Target, the archaeal DNA-directed RNA polymerase subunit Rpo5: MKIDILKHTLVPHHEIHEILSAEEVEKLLKTYKIKKEDLPQILVTDPVVKAIGAKEGDVIKIIRRSPTAGESVAYRLVVRKEII

Starting binder, a nanobody (VHH): QVQLQESGGGLVQPGGSLRLSCAASGFTVSRYAMGWFRQAPGKEREFVAASILGGIETNYADSVKGRFTISTDNAKNTVYLQMNSLNSGDTAVYYCAATRGKSYYYSDESEYKYWGQGTQVTVSS

Predicted complex (target, then binder):
């Protein structure tokens, strides 16, 4: 596994990380007609996951804001071990 | 059999537009991470854009942000790359790639399992 924190922080973006409630996760999965395990993953050992107190099985919402590109949203399932 | 077939490449003048298509078979594009990569002569292949799970997340290389748009048509099981404001730096073979990978690194070509054969885009005056 290769993580380069500088690549994630080199662009002047503001990122907000939120742990979704069970109800919010249910709504997300229903909206996109996917299962929780279909979400892109983030390791439980990731520094951001540790910083916000997320646990294995949590879904994190990442809000990225850029002066030039506007707002984007990403979702990540916290996992103990990546599955490829 | 998983197959990806790119089309829509061609010769275009600077400032022009082109839409690439990637027809997928053997899987449902809305269930996968779909990426576009490109390789110019003498250069390494580089990330262009990705659409995750039918657009729940989209990502673009900085060099194409604002000019290119990735989208999907689930009925046709096809991913598109709309390319506007083309310049000579966009000349390359464009590859469609797919994975059901669960990694954060969708801009990393090593994360993609399936690849198309590529379509040539040439921008010249």
């Amino acid at each position: 596994m290769k993580i380069d924190i500088l690549k994630h922080t080199l662009v002047p973006h503001h990122e907000i990380h939120e742990i979704l409630s069970a109800e919010e996760v249910e709504k997300l999965l229903k909206t996109y007609k996917i299962k929780k395990e279909d979400l892109p993953q983030i390791l439980v050992t990731d520094p951001v996951v540790k910083a916000i107190g997320a646990k294995e099985g949590d879904v994190i919402k990442i809000i990225r804001r850029s002066p030039t590109a506007g707002e984007s949203v990403a979702y990540r399932l916290v996992v103990r071990k990546e599955i490829i | 059999q998983v197959q990806l077939q790119e089309s829509g490449g061609g010769l275009v003048q600077p400032g022009g537009s082109l839409r690439l298509s990637c027809a997928a078979s053997g899987f449902t594009v809305s269930r996968y991470a779909m990426g576009w990569f490109r390789q110019a002569p003498g250069k390494e292949r580089e990330f262009v854009a990705a659409s995750i799970l039918g657009g729940i997340e989209t990502n673009y290389a900085d060099s194409v942000k604002g000019r290119f748009t990735i989208s999907t048509d689930n009925a046709k099981n096809t991913v598109y790359l709309q390319m506007n404001s083309l310049n000579s730096g966009d000349t390359a073979v464009y590859y469609c790639a797919a994975t059901r990978g669960k990694s954060y690194y969708y801009s990393d070509e090593s994360e993609y399992k399936y690849w198309g054969q590529g379509t040539q885009v040439t921008v010249s005056s």

The site on Rpo5 spans helices, strands and loops. It mixes nonpolar and aromatic residues (L28, Y32, I34, L39, P40, A74, Y75) with acidic ones (E37, D38, E82) and basic ones (K33, R64, R76). Numbering runs sequentially along each chain and follows no antibody scheme. All structures and binding changes described here are computational predictions, not experimental observations. The starting nanobody, which cannot be placed on the target with confidence, is the first lead.

The replacement R31→K, in CDR1, ranks better than the start and becomes the current lead. The binder now takes a defined position, with its K31 forming a salt bridge to target D38. Both side chains are positive, so the difference may lie in lysine's shorter reach or smaller charged group.

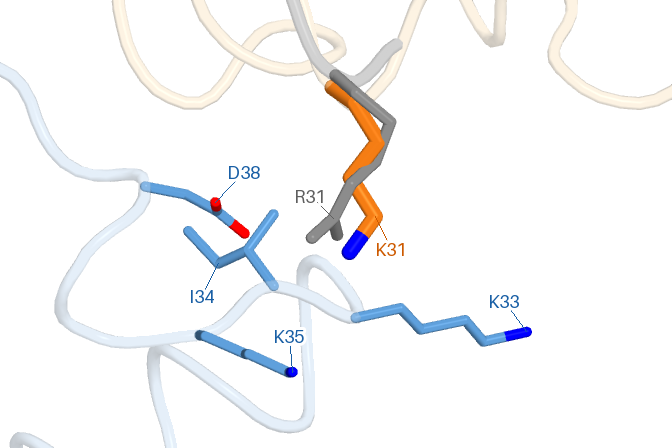
R31→K beside target K33, I34, K35 and D38, with the old side chain gray, the new one orange and target residues blue. Only one of the repeated predictions is pictured each time, with dashes for its possible hydrogen bonds; the text follows the consensus of the predictions, so the two can differ.

With I52→Y/L53→T/E57→R in CDR2, the modelled interaction gets far weaker, and no reliable pose remains. In the lead, binder I52 rests on target P40, and binder L53 lies against target I34, D38 and L39. Binder E57 contacts target A74 and pairs with target R76. Reversing that charge could cause repulsion, and threonine offers less nonpolar surface than leucine, but the three effects cannot be separated.

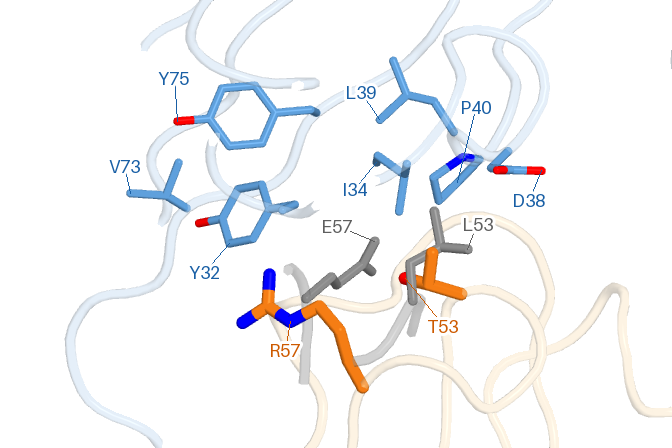
L53→T and E57→R, with target residues including I34, D38, L39 and Y75.

The CDR3 variant K102→R ranks far worse. The lead's lysine donates a hydrogen bond to the backbone of target E37 and lies against target D38 and Q41, while its own backbone bonds to that of Q41. With arginine the binding position becomes uncertain. The charge is conserved, which suggests that the broad guanidinium group fits poorly here.

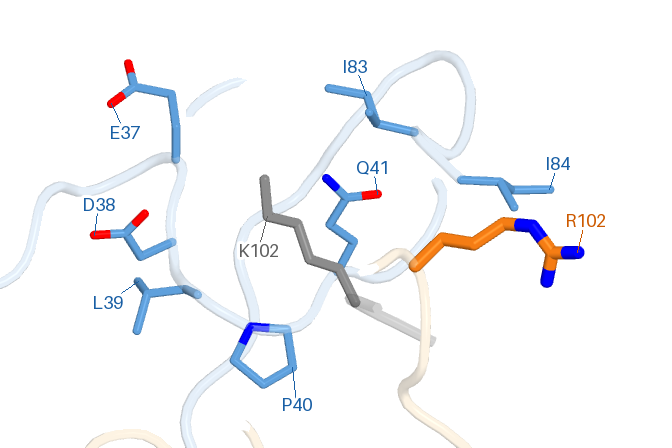
K102→R laid onto the earlier design's pose, near target E37, D38 and Q41.

I52→F/G54→L/I56→V is predicted to bind much more weakly. In the lead, binder I52 meets target P40, binder G54 grazes target Y32, and binder I56 nestles among target L28, Y32 and Y75. The variant has no dependable pose. Added bulk at two positions, lost glycine flexibility or a shorter side chain at 56 could each contribute.

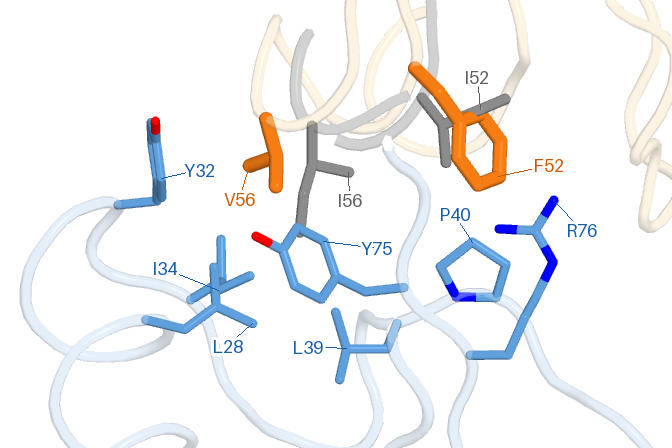
I56→V and I52→F, with target residues including L28, Y32, P40 and Y75.

Y106→F leaves the ranking about the same and is not kept. The binder's tyrosine has no persistent target contact, whereas phenylalanine reaches target P40. Binder Y104 also gains contact with target I42 and a backbone hydrogen bond to target R76. However, binder L53 loses target I34 and binder K102 loses its packing against target D38, so gains and losses may cancel.

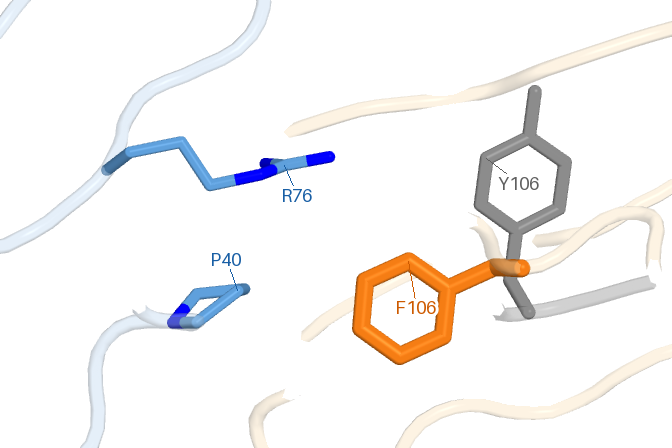
Y106→F beside target P40 and R76.

G101→A/Y104→S/Y105→R is predicted to bind more tightly, and all three replacements join K31 in the current lead. Binder A101 brushes target D38, L39 and P40, where glycine makes no lasting contact. Binder S104 lies against target R76, as the tyrosine does. Binder R105 turns an unengaged position into a salt bridge with target E82. Together these changes apparently outweigh the loss of binder K102's packing against target D38 and Q41, although this variant cannot apportion the credit.

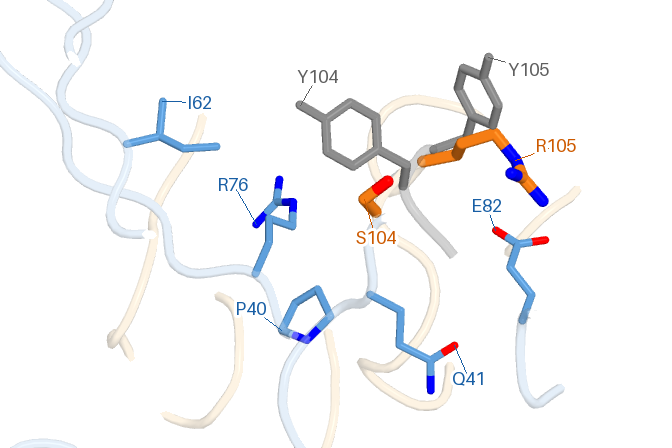
Y104→S and Y105→R, with target residues including Q41, R76 and E82.

Y106→G ranks worse than this lead. Light contacts between the binder's tyrosine and target R64 and R76 disappear, binder S104 leaves R76, and binder R105 comes near the like-charged R64. Glycine may loosen the loop and let neighbouring side chains drift into poorer positions.

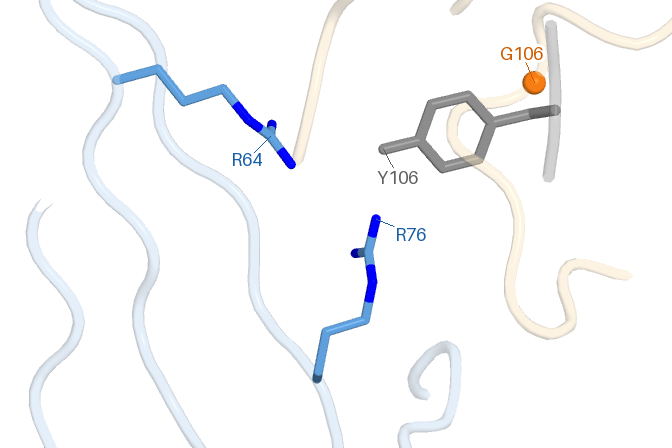
Y106→G beside target R64 and R76.

The modelled interaction gets weaker with S104→Y/S107→T/E109→P. The restored tyrosine touches target Q41 as well as R76, while binder positions 107 and 109 have no stable target contact before or after. The contacts alone do not explain the decline.

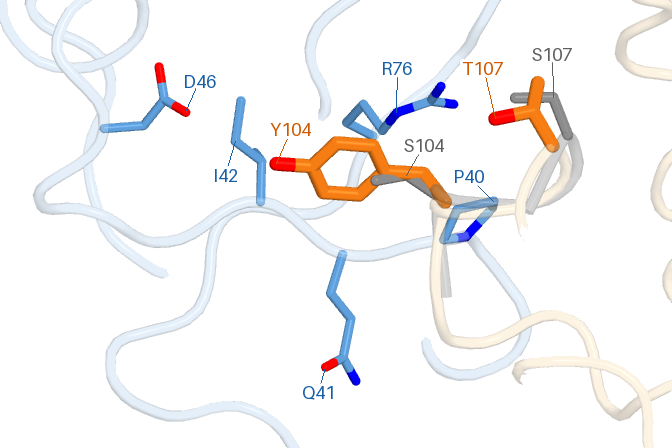
S104→Y and S107→T, with target residues including P40, Q41 and R76.

Y106→F, tried again in the altered CDR3, ranks better and enters the current lead. The binder's ring trades glancing contacts with target R64 and R76 for packing against target P40, and proline is a good nonpolar partner for an aromatic face. The same replacement is neutral in the earlier loop, where it costs contacts elsewhere, so its value seems to depend on its neighbours.

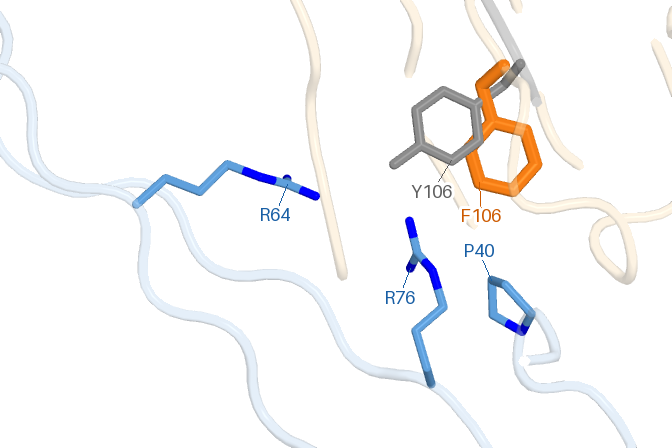
Y106→F beside target P40, R64 and R76.

Predicted binding is essentially unchanged by I56→L, and the lead keeps isoleucine. Leucine retains target Y32 and Y75 but loses target L28. A nonpolar side chain of equal size appears to serve about as well against the two aromatic rings.

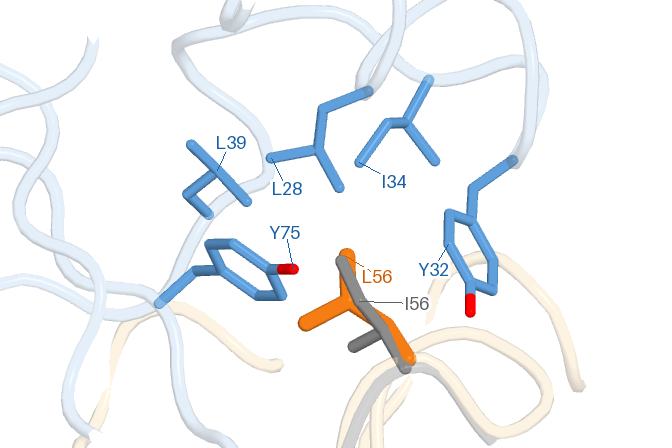
I56→L, with target residues including L28, Y32 and Y75.

K31→F is predicted to bind far more weakly. In the current lead, binder K31 makes both a salt bridge to target D38 and a hydrogen bond to the backbone of target K33. Phenylalanine can supply neither, which plausibly explains why the variant cannot be placed reliably.

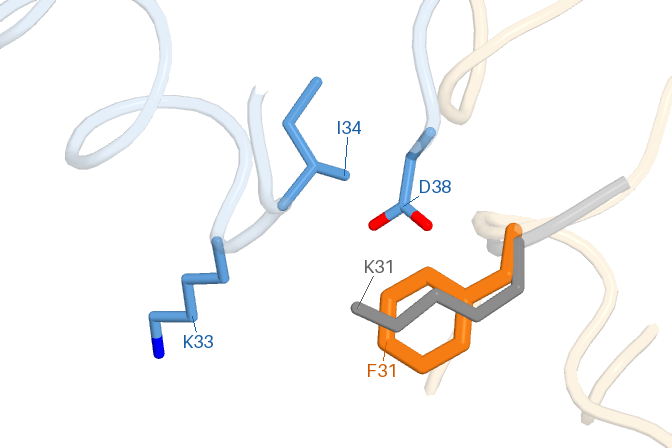
K31→F laid onto the earlier design's pose, near target K33, I34 and D38.

The double replacement E57→T/F106→I ranks far worse and yields no trustworthy pose. Binder E57 now bridges both target R64 and R76 while touching A74, and binder F106 rests on target P40. Threonine removes the charge and isoleucine removes the ring. Both variants that give up E57 fare very poorly, which hints that the acid matters, but neither changes it alone.

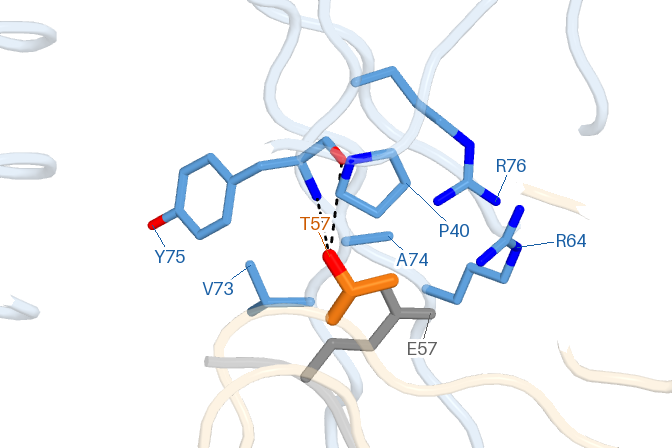
E57→T, with target residues including R64, A74 and R76.

On its own, I56→V weakens the modelled interaction. Valine keeps target Y32 and Y75 and loses target L28. Leucine loses that same contact without penalty, so valine's smaller nonpolar volume is the likelier cause.

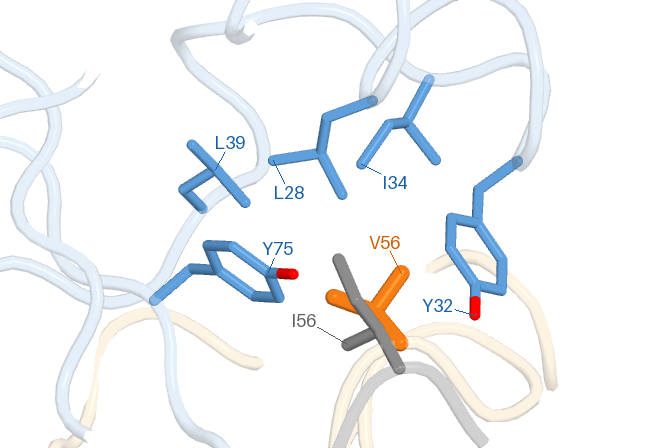
I56→V, with target residues including L28, Y32 and Y75.

The single reversion S104→Y ranks worse. The binder's serine sits against target R76, whereas tyrosine only skims that residue and target Q41. This isolates a preference for serine in the present loop, perhaps because a small side chain lets it settle closer to the target.

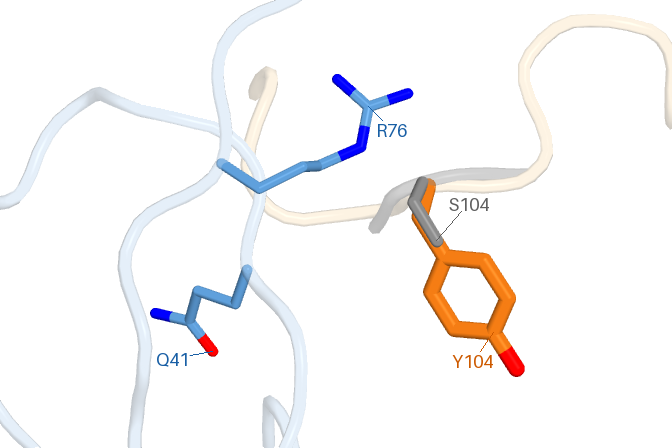
S104→Y beside target Q41 and R76.

With T99→M/E109→P, the modelled interaction gets stronger, and both replacements pass into the current lead. Neither binder position holds a target contact before or after, so direct contacts offer no explanation. An effect on the shape or stiffness of CDR3 is possible, but neither replacement is tested alone.

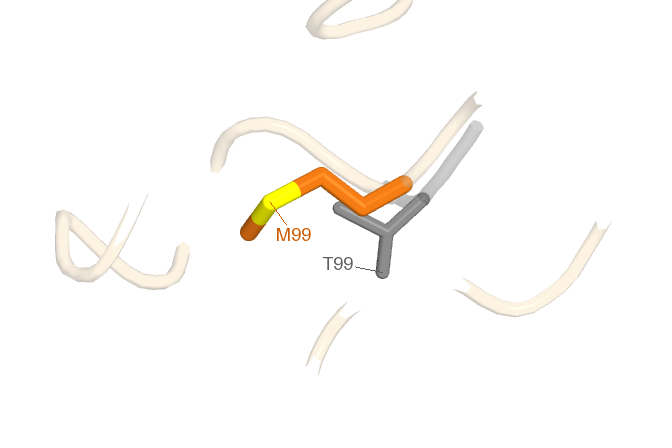
T99→M, with no target residue close enough to be drawn.

I52→V ranks level with the lead and is set aside. Either side chain makes only marginal contact with target P40, so trimming one carbon probably gives up little.

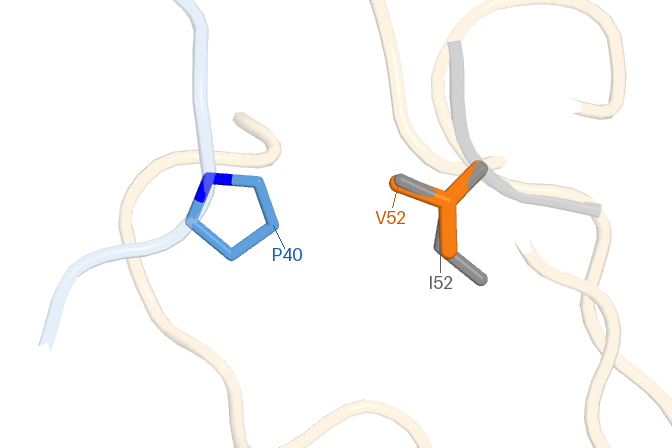
I52→V beside target P40.

S103→T makes no appreciable difference to predicted binding, and serine stays. Both residues just reach target P40. Elsewhere, binder L53 loses target I34 and binder R105 loses its salt bridge to target E82, which cautions against treating either contact as indispensable.

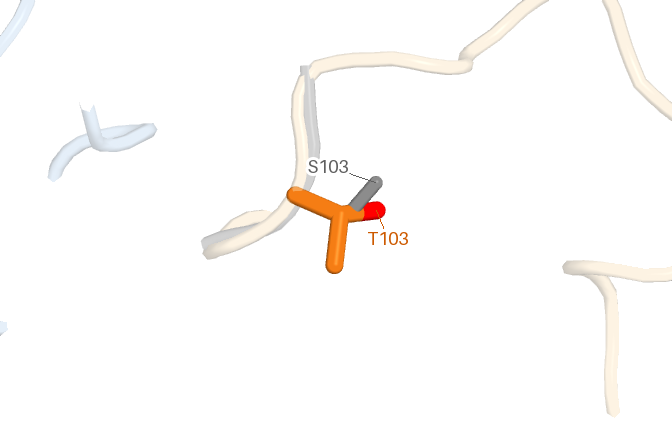
S103→T, with no target residue near enough to be shown.

A101→Y ranks far worse. The binder's alanine fits lightly against target D38, L39 and P40, whereas tyrosine lies against target I84, and binder K102 regains target D38. The ring probably cannot fit where the methyl group sits, forcing a less favorable arrangement.

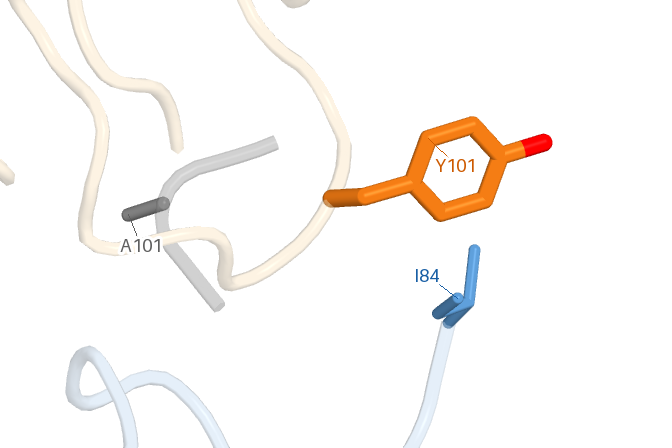
A101→Y near target I84, with the old binder laid onto the new pose.

The best design carries R31→K/T99→M/G101→A/Y104→S/Y105→R/Y106→F/E109→P. It ranks far better than the start, and its interface is predicted with moderate confidence.

Final sequence: QVQLQESGGGLVQPGGSLRLSCAASGFTVSKYAMGWFRQAPGKEREFVAASILGGIETNYADSVKGRFTISTDNAKNTVYLQMNSLNSGDTAVYYCAAMRAKSSRFSDPSEYKYWGQGTQVTVSS

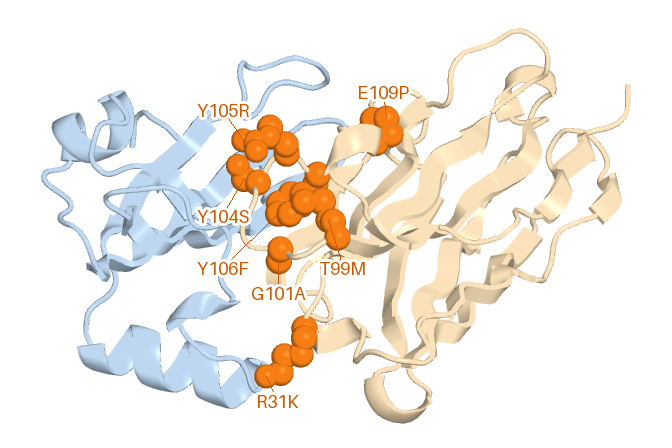
The whole final complex, with the target pale blue, the binder pale orange and side chains that differ from the start as orange spheres.

The predictions favor an interface carried mainly by CDR2 and CDR3, with an additional contact from binder framework K65 to target A69. In CDR2, binder L53 covers target I34, D38 and L39, while binder position 56 wants isoleucine or leucine against target Y32 and Y75. Binder E57 supplies a negative charge between target R64 and R76, though support for it and for L53 comes from contacts and combined replacements.

In CDR3, the predictions favor a small residue at binder position 101, lysine at 102 along target Q41, serine at 104 against target R76, and phenylalanine at 106 on target P40. Binder R105 pairs with target E82, although that bridge seems dispensable, and binder M99 and P109 help as a pair for reasons that remain unclear. In CDR1, lysine is preferred at 31, even though its bridge to target D38 is not among the final design's main contacts.

The binder replacements to avoid are phenylalanine at 31, valine at 56, tyrosine at 101 or 104, arginine at 102, glycine at 106, and probably anything that removes the acid at 57. Conserving charge is no guarantee, since exchanging lysine and arginine shifts predicted binding at both positions where it is tried.